Designing a minibinder against 6-deoxy-6-sulfogluconolactonase

An arginine rises from a strand of 6-deoxy-6-sulfogluconolactonase, a Pseudomonas putida enzyme, with more arginines on nearby loops. This patch is the site for a helical minibinder of 86 residues. Nothing here is measured: structures are modelled, and outcomes reflect how a prediction rates each variant's interface.

Target sequence: MNETLKCVVRQPSVLGECPVWSVREQVLYWADILAGRLHRLDPRDGSVSTLQLPEELGCFGLREQGGFIVALRSGIYLLDAHGQLGERLAENPTGAEHSRFNDGRVDPWGRFWAGTLWQPRDRNGGQLLRVDAEHRAQVMAGDVMVSNGLAFSPDRAWAYHSDTPNHVLYRYPLDEDGQPGTRQLLREFARGSGGRPDGAAFDSAGCYWSAQFDGGRVLRLSPDGQVLDEIQLPTRWPTMVAFGGEDLRTLYITSSRENRSAEELADWPLSGCVFATRVNVPGCAEPLFAG

Starting binder: MSEIIEYIREKAEDVKEVLEKVGGSYAGLMEYVEEKLEDLEEDDKDELDEIADYVDNVMEADGVEDEELRKYARELYDAIRKLLSR

Co-folded model of the target and the binder:
Amino acid sequence: MNETLKCVVRQPSVLGECPVWSVREQVLYWADILAGRLHRLDPRDGSVSTLQLPEELGCFGLREQGGFIVALRSGIYLLDAHGQLGERLAENPTGAEHSRFNDGRVDPWGRFWAGTLWQPRDRNGGQLLRVDAEHRAQVMAGDVMVSNGLAFSPDRAWAYHSDTPNHVLYRYPLDEDGQPGTRQLLREFARGSGGRPDGAAFDSAGCYWSAQFDGGRVLRLSPDGQVLDEIQLPTRWPTMVAFGGEDLRTLYITSSRENRSAEELADWPLSGCVFATRVNVPGCAEPLFAG
Amino acid sequence: MSEIIEYIREKAEDVKEVLEKVGGSYAGLMEYVEEKLEDLEEDDKDELDEIADYVDNVMEADGVEDEELRKYARELYDAIRKLLSR
Repeated sequence: MNETLKCVVRQPSVLGECPVWSVREQVLYWADILAGRLHRLDPRDGSVSTLQLPEELGCFGLREQGGFIVALRSGIYLLDAHGQLGERLAENPTGAEHSRFNDGRVDPWGRFWAGTLWQPRDRNGGQLLRVDAEHRAQVMAGDVMVSNGLAFSPDRAWAYHSDTPNHVLYRYPLDEDGQPGTRQLLREFARGSGGRPDGAAFDSAGCYWSAQFDGGRVLRLSPDGQVLDEIQLPTRWPTMVAFGGEDLRTLYITSSRENRSAEELADWPLSGCVFATRVNVPGCAEPLFAG
Repeated sequence: MSEIIEYIREKAEDVKEVLEKVGGSYAGLMEYVEEKLEDLEEDDKDELDEIADYVDNVMEADGVEDEELRKYARELYDAIRKLLSR
């Protein structure tokens, strides 16, 4: 890697996740999940601002009219640009006592999807919830321990979905209305030092970029799950990626320091930071929530 | 059997005992790990990697609030990682 990989946010998150590039604002948003914080980086001057939420923030999407749709531990809410939280649109379908939201994204039809994890990790209790423009909520899928890696292929034919502790990447065929069909196993990742599939995004060529948690790398996968490229990172715990920049060729990478010992963090001191690197294939503009 | 492998087995038993006390969450997983440790050698790196991944999953379970469990799981994980780094 030439000198293109940079640490662009040095103040670490405990669990940085859900990076989302705003094309209209030319800024990166991301979450520090456990702190309940929504951060905003302006790459033009490096400034960071923060909205504090009253609960853990699992994921969020940008709204067409401004502001956000957010997945908090208790449920799904609208949030304006000033941090004013609206009424709850939907409850956490897995139950807030033993679950929180994790990965999520707006689909190409303008609907917000948010997945849950099952905190005890003794069964596949996680689910995928979708909230449409009329604020109707529906469980679209389940049978994962930790919902992760959700991304929609540029041709709108597939939703990809990972289950991180189970080391698997699935995909669902989508019909014309974005309804998922029968789940297919796309790839199993070997357990060990190569990592496990966390958050992801598609590039414009239809390849899936997956953060390999505890593997210190981001993989670029072909549509059928073959490894095409790899980016090594100065942390073992990347969590998710997003394409940004004016040309969508800047790959932003969030990371975690949650549950890491002082010795591990001494070996990997940039864990929890946000990284950026230039890539040759652009991403796609992130869709906006239509409600 | 090396002193390191014996230490790893001792820590795995400690983790299992706490897991059985707090519920059946990962107790079955630790029984599986103990079975794999029975014939393990120091140079069985792929198997050690796999075991470390399972133990890391115990440490990463949200809602794991038991201080004793986190301590023992951390000690087990660190011992395995030390052996892998040789």

Each step alters the incumbent, the best design so far. Changed residues always belong to the binder, and the residues they contact belong to the target.

What do Ser25Gly in a loop, Asp53Tyr in helix 3 and Arg70Phe in helix 4 do? The starting binder has no reliable placement, so its contacts are unknown. The variant ranks worse and is dropped. It is also unplaced, leaving no contacts to explain why.

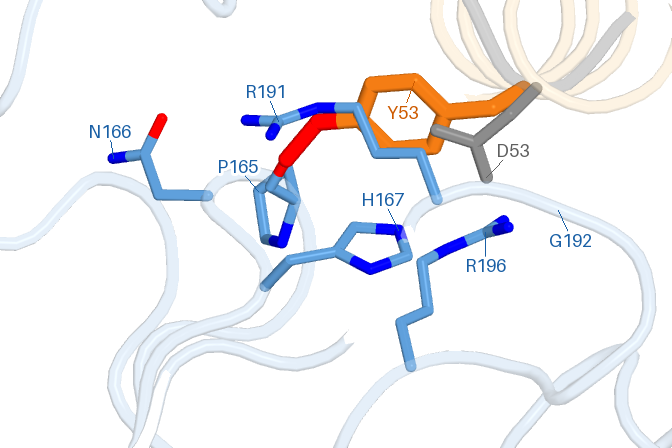
Asp53Tyr near target His167, Arg191 and Arg196, with the old side chain gray, the new one orange and target residues blue. The close-ups each come from a single predicted structure, whose polar contacts are dashed; the text counts only contacts that most of the models share.

How do Asp49Ser and Asp53Gln in helix 3 fare with Ala61Trp in the following loop? Predicted affinity decreases, and the start remains the incumbent. The binding position stays too uncertain to interpret.

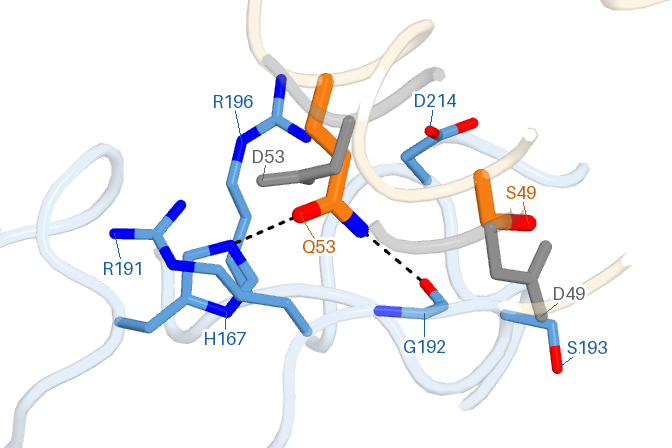
Asp53Gln and Asp49Ser near target His167, Gly192 and Arg196.

What about two acidic loop changes, Ser25Asp and Ala61Glu? The pair is computed to be unfavorable and is discarded. Acids might seem suited to arginines, but these produce no settled pose.

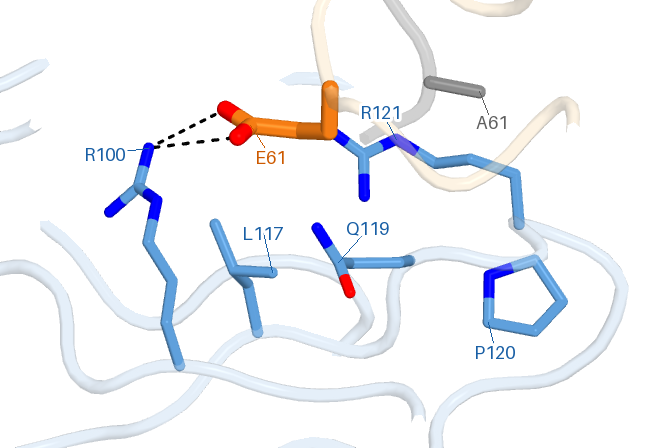
Ala61Glu near target Gln119, Pro120 and Arg121.

What follows from Asp56Glu, Glu60Pro and Asp62Ser, around the end of helix 3? This variant ranks worse, so the start stays. Proline may disturb the helix, though without a dependable pose that is a guess.

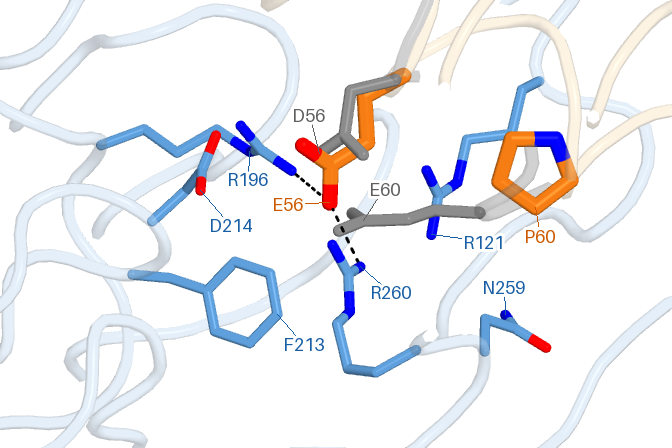
Asp56Glu and Glu60Pro near target Arg121, Arg196 and Arg260.

What happens with Asp49Ala in helix 3 and Ser85Lys in helix 4, again from the unplaced start? Predicted affinity increases, and both changes are kept. A credible pose appears, with Ala49 against Gly192 and Lys85 forming salt bridges to Glu263 and Asp267. A small side chain probably fits close to the glycine while lysine complements the acidic helix, but their contributions cannot be separated.

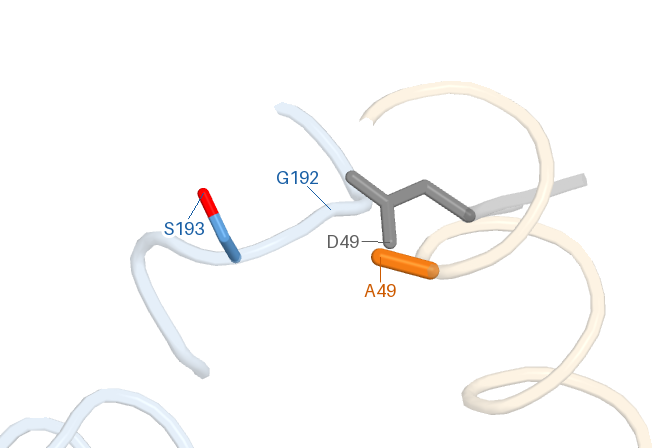
Asp49Ala near target Gly192 and Ser193.

How does the incumbent respond to Asp53Pro, Arg81Lys and Lys85Ala? Asp53 hydrogen-bonds to His167 and pairs with Arg191 and Arg196, Arg81 sits near the like-charged Arg236, and Lys85 holds the two acids. The set is predicted to impair binding severely and is rejected. The pose becomes uncertain again, plausibly because two sets of salt bridges vanish and proline strains helix 3.

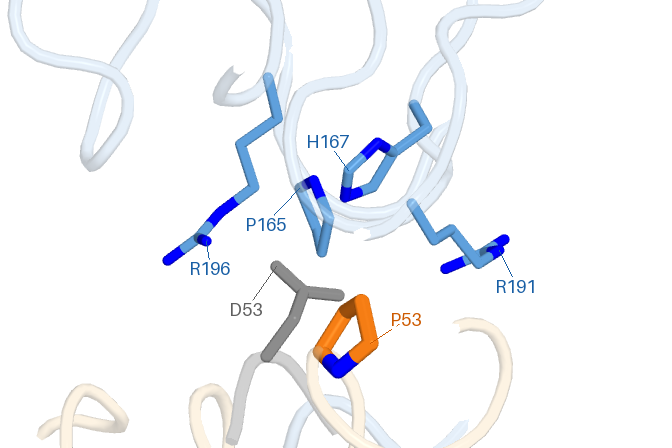
Asp53Pro near target His167, Arg191 and Arg196.

What is the effect of Asn57Asp, Glu60Asp and Asp62Pro? Asn57 hydrogen-bonds to Arg121, Glu60 pairs with Arg121, Arg196 and Arg260, and Asp62 bonds to Gln119, partly backbone to backbone. The result ranks worse and is set aside. No reliable placement survives, perhaps because Asp60 has less reach and proline lacks a backbone hydrogen to donate.

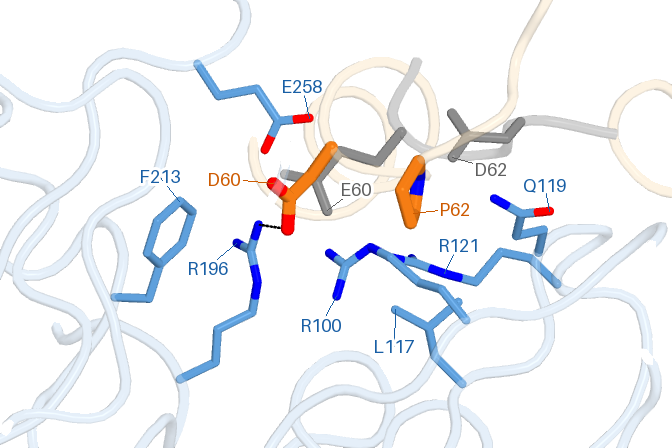
Glu60Asp and Asp62Pro near target Gln119, Arg121 and Arg196.

Where do Asp46Asn, Tyr77Phe and Lys85Ser lead? Asp46 has no lasting contact, Tyr77 in helix 4 hydrogen-bonds to Arg236 and Arg260, and Lys85 bridges to the acidic helix. Predicted affinity decreases, so the incumbent stands. Phe77 only grazes Arg260 and Glu264, Asn46 and Ser85 hold nothing, and binder residues 25 and 26 lose contacts with Asp122 and Arg121. Removing both the hydroxyl and the positive charge likely loosens helix 4.

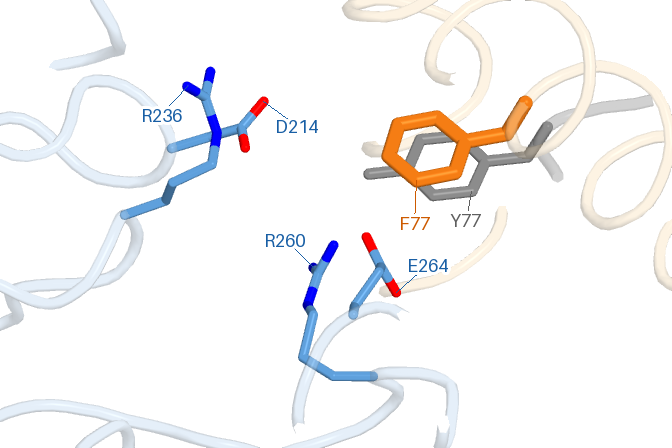
Tyr77Phe near target Arg236, Arg260 and Glu264.

What comes of Asp46Glu and Glu60Tyr, at opposite ends of helix 3? Asp46 is free of steady contacts, while Glu60 pairs with arginines. The changes are computed to be favorable and carry forward. Glu46 brushes Gly192 and Ser193. Tyr60 lies against Arg121, Phe213, Glu258 and Asn259 and hydrogen-bonds to the Glu258 backbone, while the binder's Met59 gains a backbone bond to Asn259. The ring's broad packing may outweigh the lost salt bridges, although it is not tested alone.

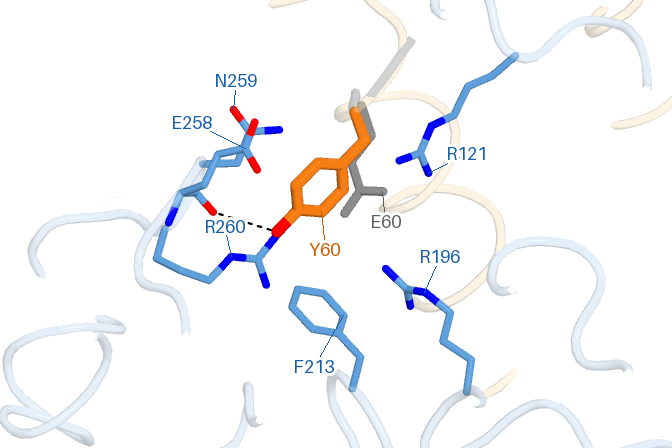
Glu60Tyr near target Arg121, Phe213, Glu258 and Asn259.

What do Ser25His and Glu50Thr do? Ser25 hydrogen-bonds to the Asp122 backbone, and Glu50 in helix 3 rests on Arg191. The ranking is essentially unchanged, and neither is adopted. His25 bonds to and packs against Asp122, while Thr50 keeps the Arg191 packing and adds a bond to its backbone. Extra contacts evidently need not raise predicted affinity.

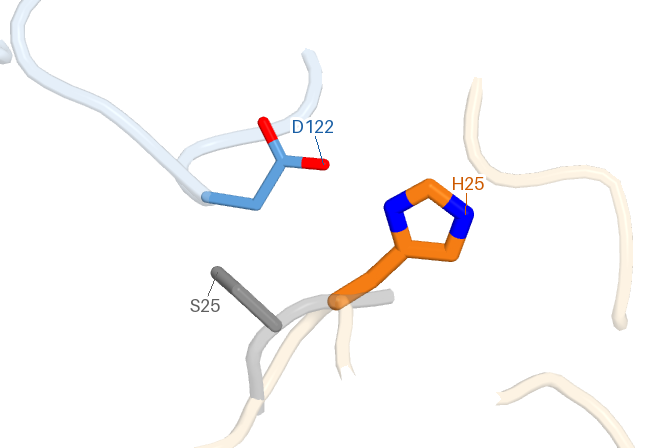
Ser25His beside target Asp122.

Do Tyr7Phe and Glu46Asp matter? Tyr7 in helix 1 has no steady partner, and Glu46 only skims Gly192 and Ser193. Predicted affinity holds about level, and the incumbent stays. Neither new residue makes a lasting contact, suggesting that little is at stake at either position in this design.

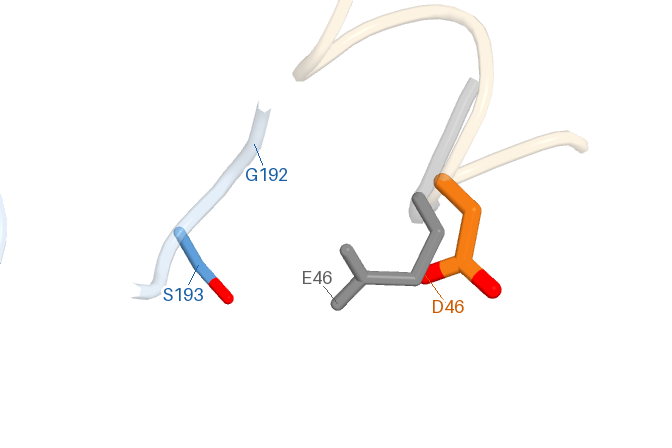
Glu46Asp near target Gly192 and Ser193.

How do Asn57Ile, Ala61Ser and Asp62Glu fare? Asn57 bonds to Arg121 and touches Pro165, Ala61 leans on Arg121, and Asp62 holds Gln119. The variant ranks better and becomes the incumbent. Ile57 retains the Pro165 contact, and Ser61 lightly meets Gln119, Pro120 and Arg121. Glu62 keeps the backbone bond to Gln119, adds packing on His98 and Pro120, and hydrogen-bonds to His98. Its longer reach is one plausible reason for the gain.

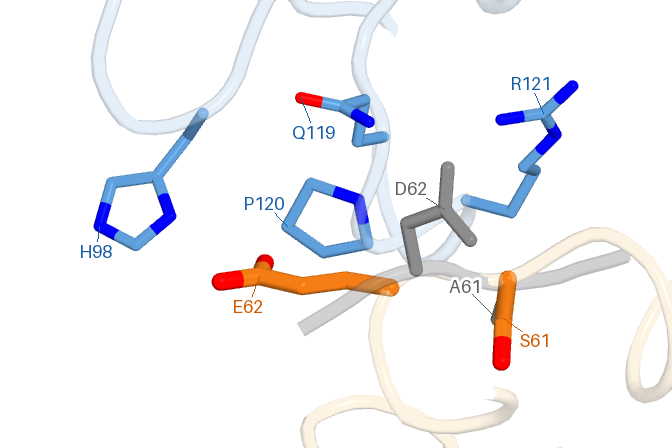
Asp62Glu and Ala61Ser near target His98, Gln119, Pro120 and Arg121.

What about Tyr26His, Asp43Asn and Met59Leu? Tyr26, in a loop, bonds to the Arg121 backbone and packs on Arg121 and Asp122. Asp43, in another loop, has no steady partner, and Met59 makes its backbone bond to Asn259. Together the changes are predicted to improve binding greatly, and all are kept. His26 preserves the Arg121 contacts, Leu59 preserves the backbone bond, and Asn43 remains free. Elsewhere, the binder's Glu46 bonds to the Ser193 backbone and Tyr60 packs on Arg260, while Ile57 eases off Pro165. These modest shifts do not explain so large a gain.

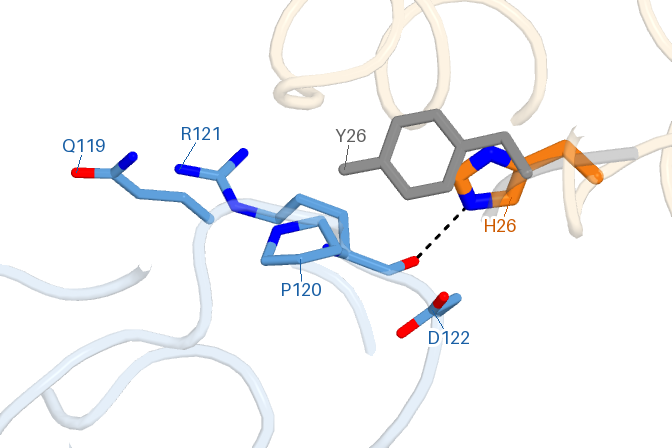
Tyr26His near target Arg121 and Asp122.

What results from Asp53Asn, Ile57Thr and Glu62Gln? Asp53 engages His167, Arg191 and Arg196, Ile57 grazes Arg121, Pro165 and Arg191, and Glu62 spans His98, Gln119 and Pro120. The variant ranks far worse and is rejected. Asn53 hydrogen-bonds to His167 and Arg196 but forms no salt bridges, Thr57 packs on Arg121, and Gln62 retains only Gln119. The binder also loses Tyr60's contact with Arg260 and Tyr77's bond to Arg236. Neutral amides probably cannot replace the acids here, though the threonine may contribute.

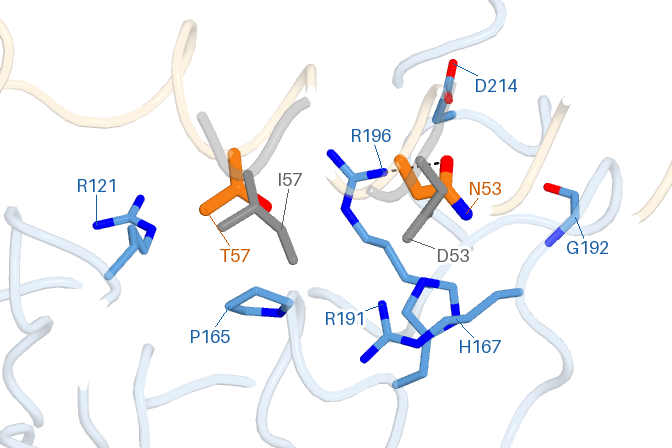
Asp53Asn and Ile57Thr near target Arg121, His167, Arg191 and Arg196.

What happens with Glu50Gly and Ile57Gly in helix 3? Glu50 rests on Arg191, while Ile57 makes only light contacts. Predicted affinity decreases sharply, and the incumbent is retained. Both glycines scarcely meet the target, and the binder loses Asp53's packing on Arg191 and Ser25's bond to Asp122. Glycine removes packing surface and tends to destabilize helices, and either effect could be responsible.

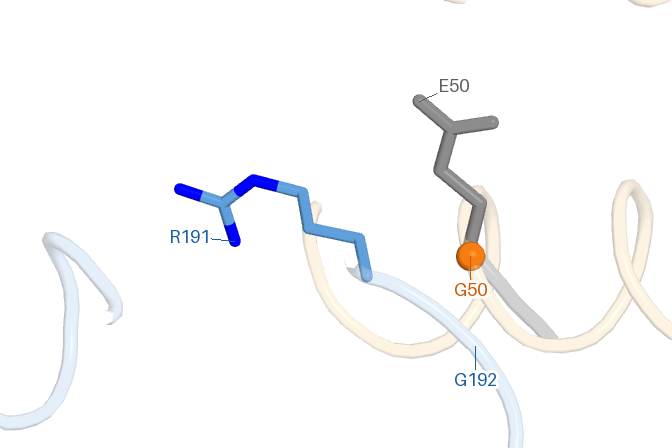
Glu50Gly near target Arg191 and Gly192.

The best design overall is the one produced by Tyr26His, Asp43Asn and Met59Leu. It also carries Asp46Glu, Asp49Ala, Asn57Ile, Glu60Tyr, Ala61Ser, Asp62Glu and Ser85Lys, ranks far better than the start, and has a confidently predicted interface.

Final binder: MSEIIEYIREKAEDVKEVLEKVGGSHAGLMEYVEEKLEDLEENDKEELAEIADYVDIVLYSEGVEDEELRKYARELYDAIRKLLKR

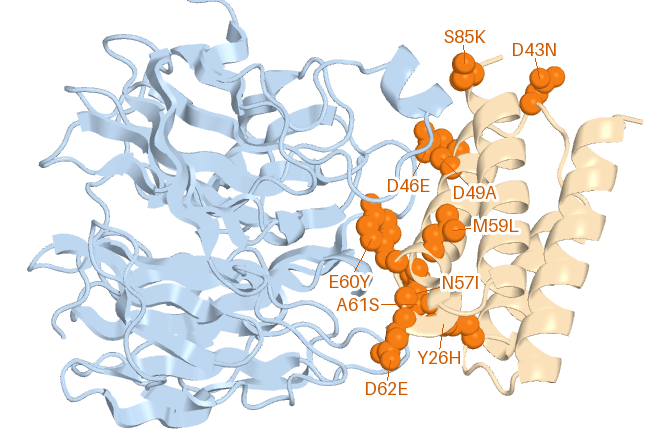
The final complex, with the target pale blue, the binder pale orange and side chains that differ from the start as orange spheres.

The predictions favor a binder that matches this target's charges locally, though every change was tested in combination. Helix 3 carries the center of the interface, with acids at 53 and 56 facing Arg191, Arg196 and Arg260, a small residue at 49 against Gly192, and tyrosine at 60 over Phe213 and the Glu258 loop. In the binder's loops, glutamate at 62 reaches His98 and histidine at 26 holds Arg121. Helix 4 supplies a tyrosine hydroxyl at 77 for Arg236 and Arg260, and a positive charge at 85 for Glu263 and Asp267. The predictions argue against proline or glycine in helix 3, neutralizing the acids at 53 and 62, and stripping helix 4 of that hydroxyl and charge.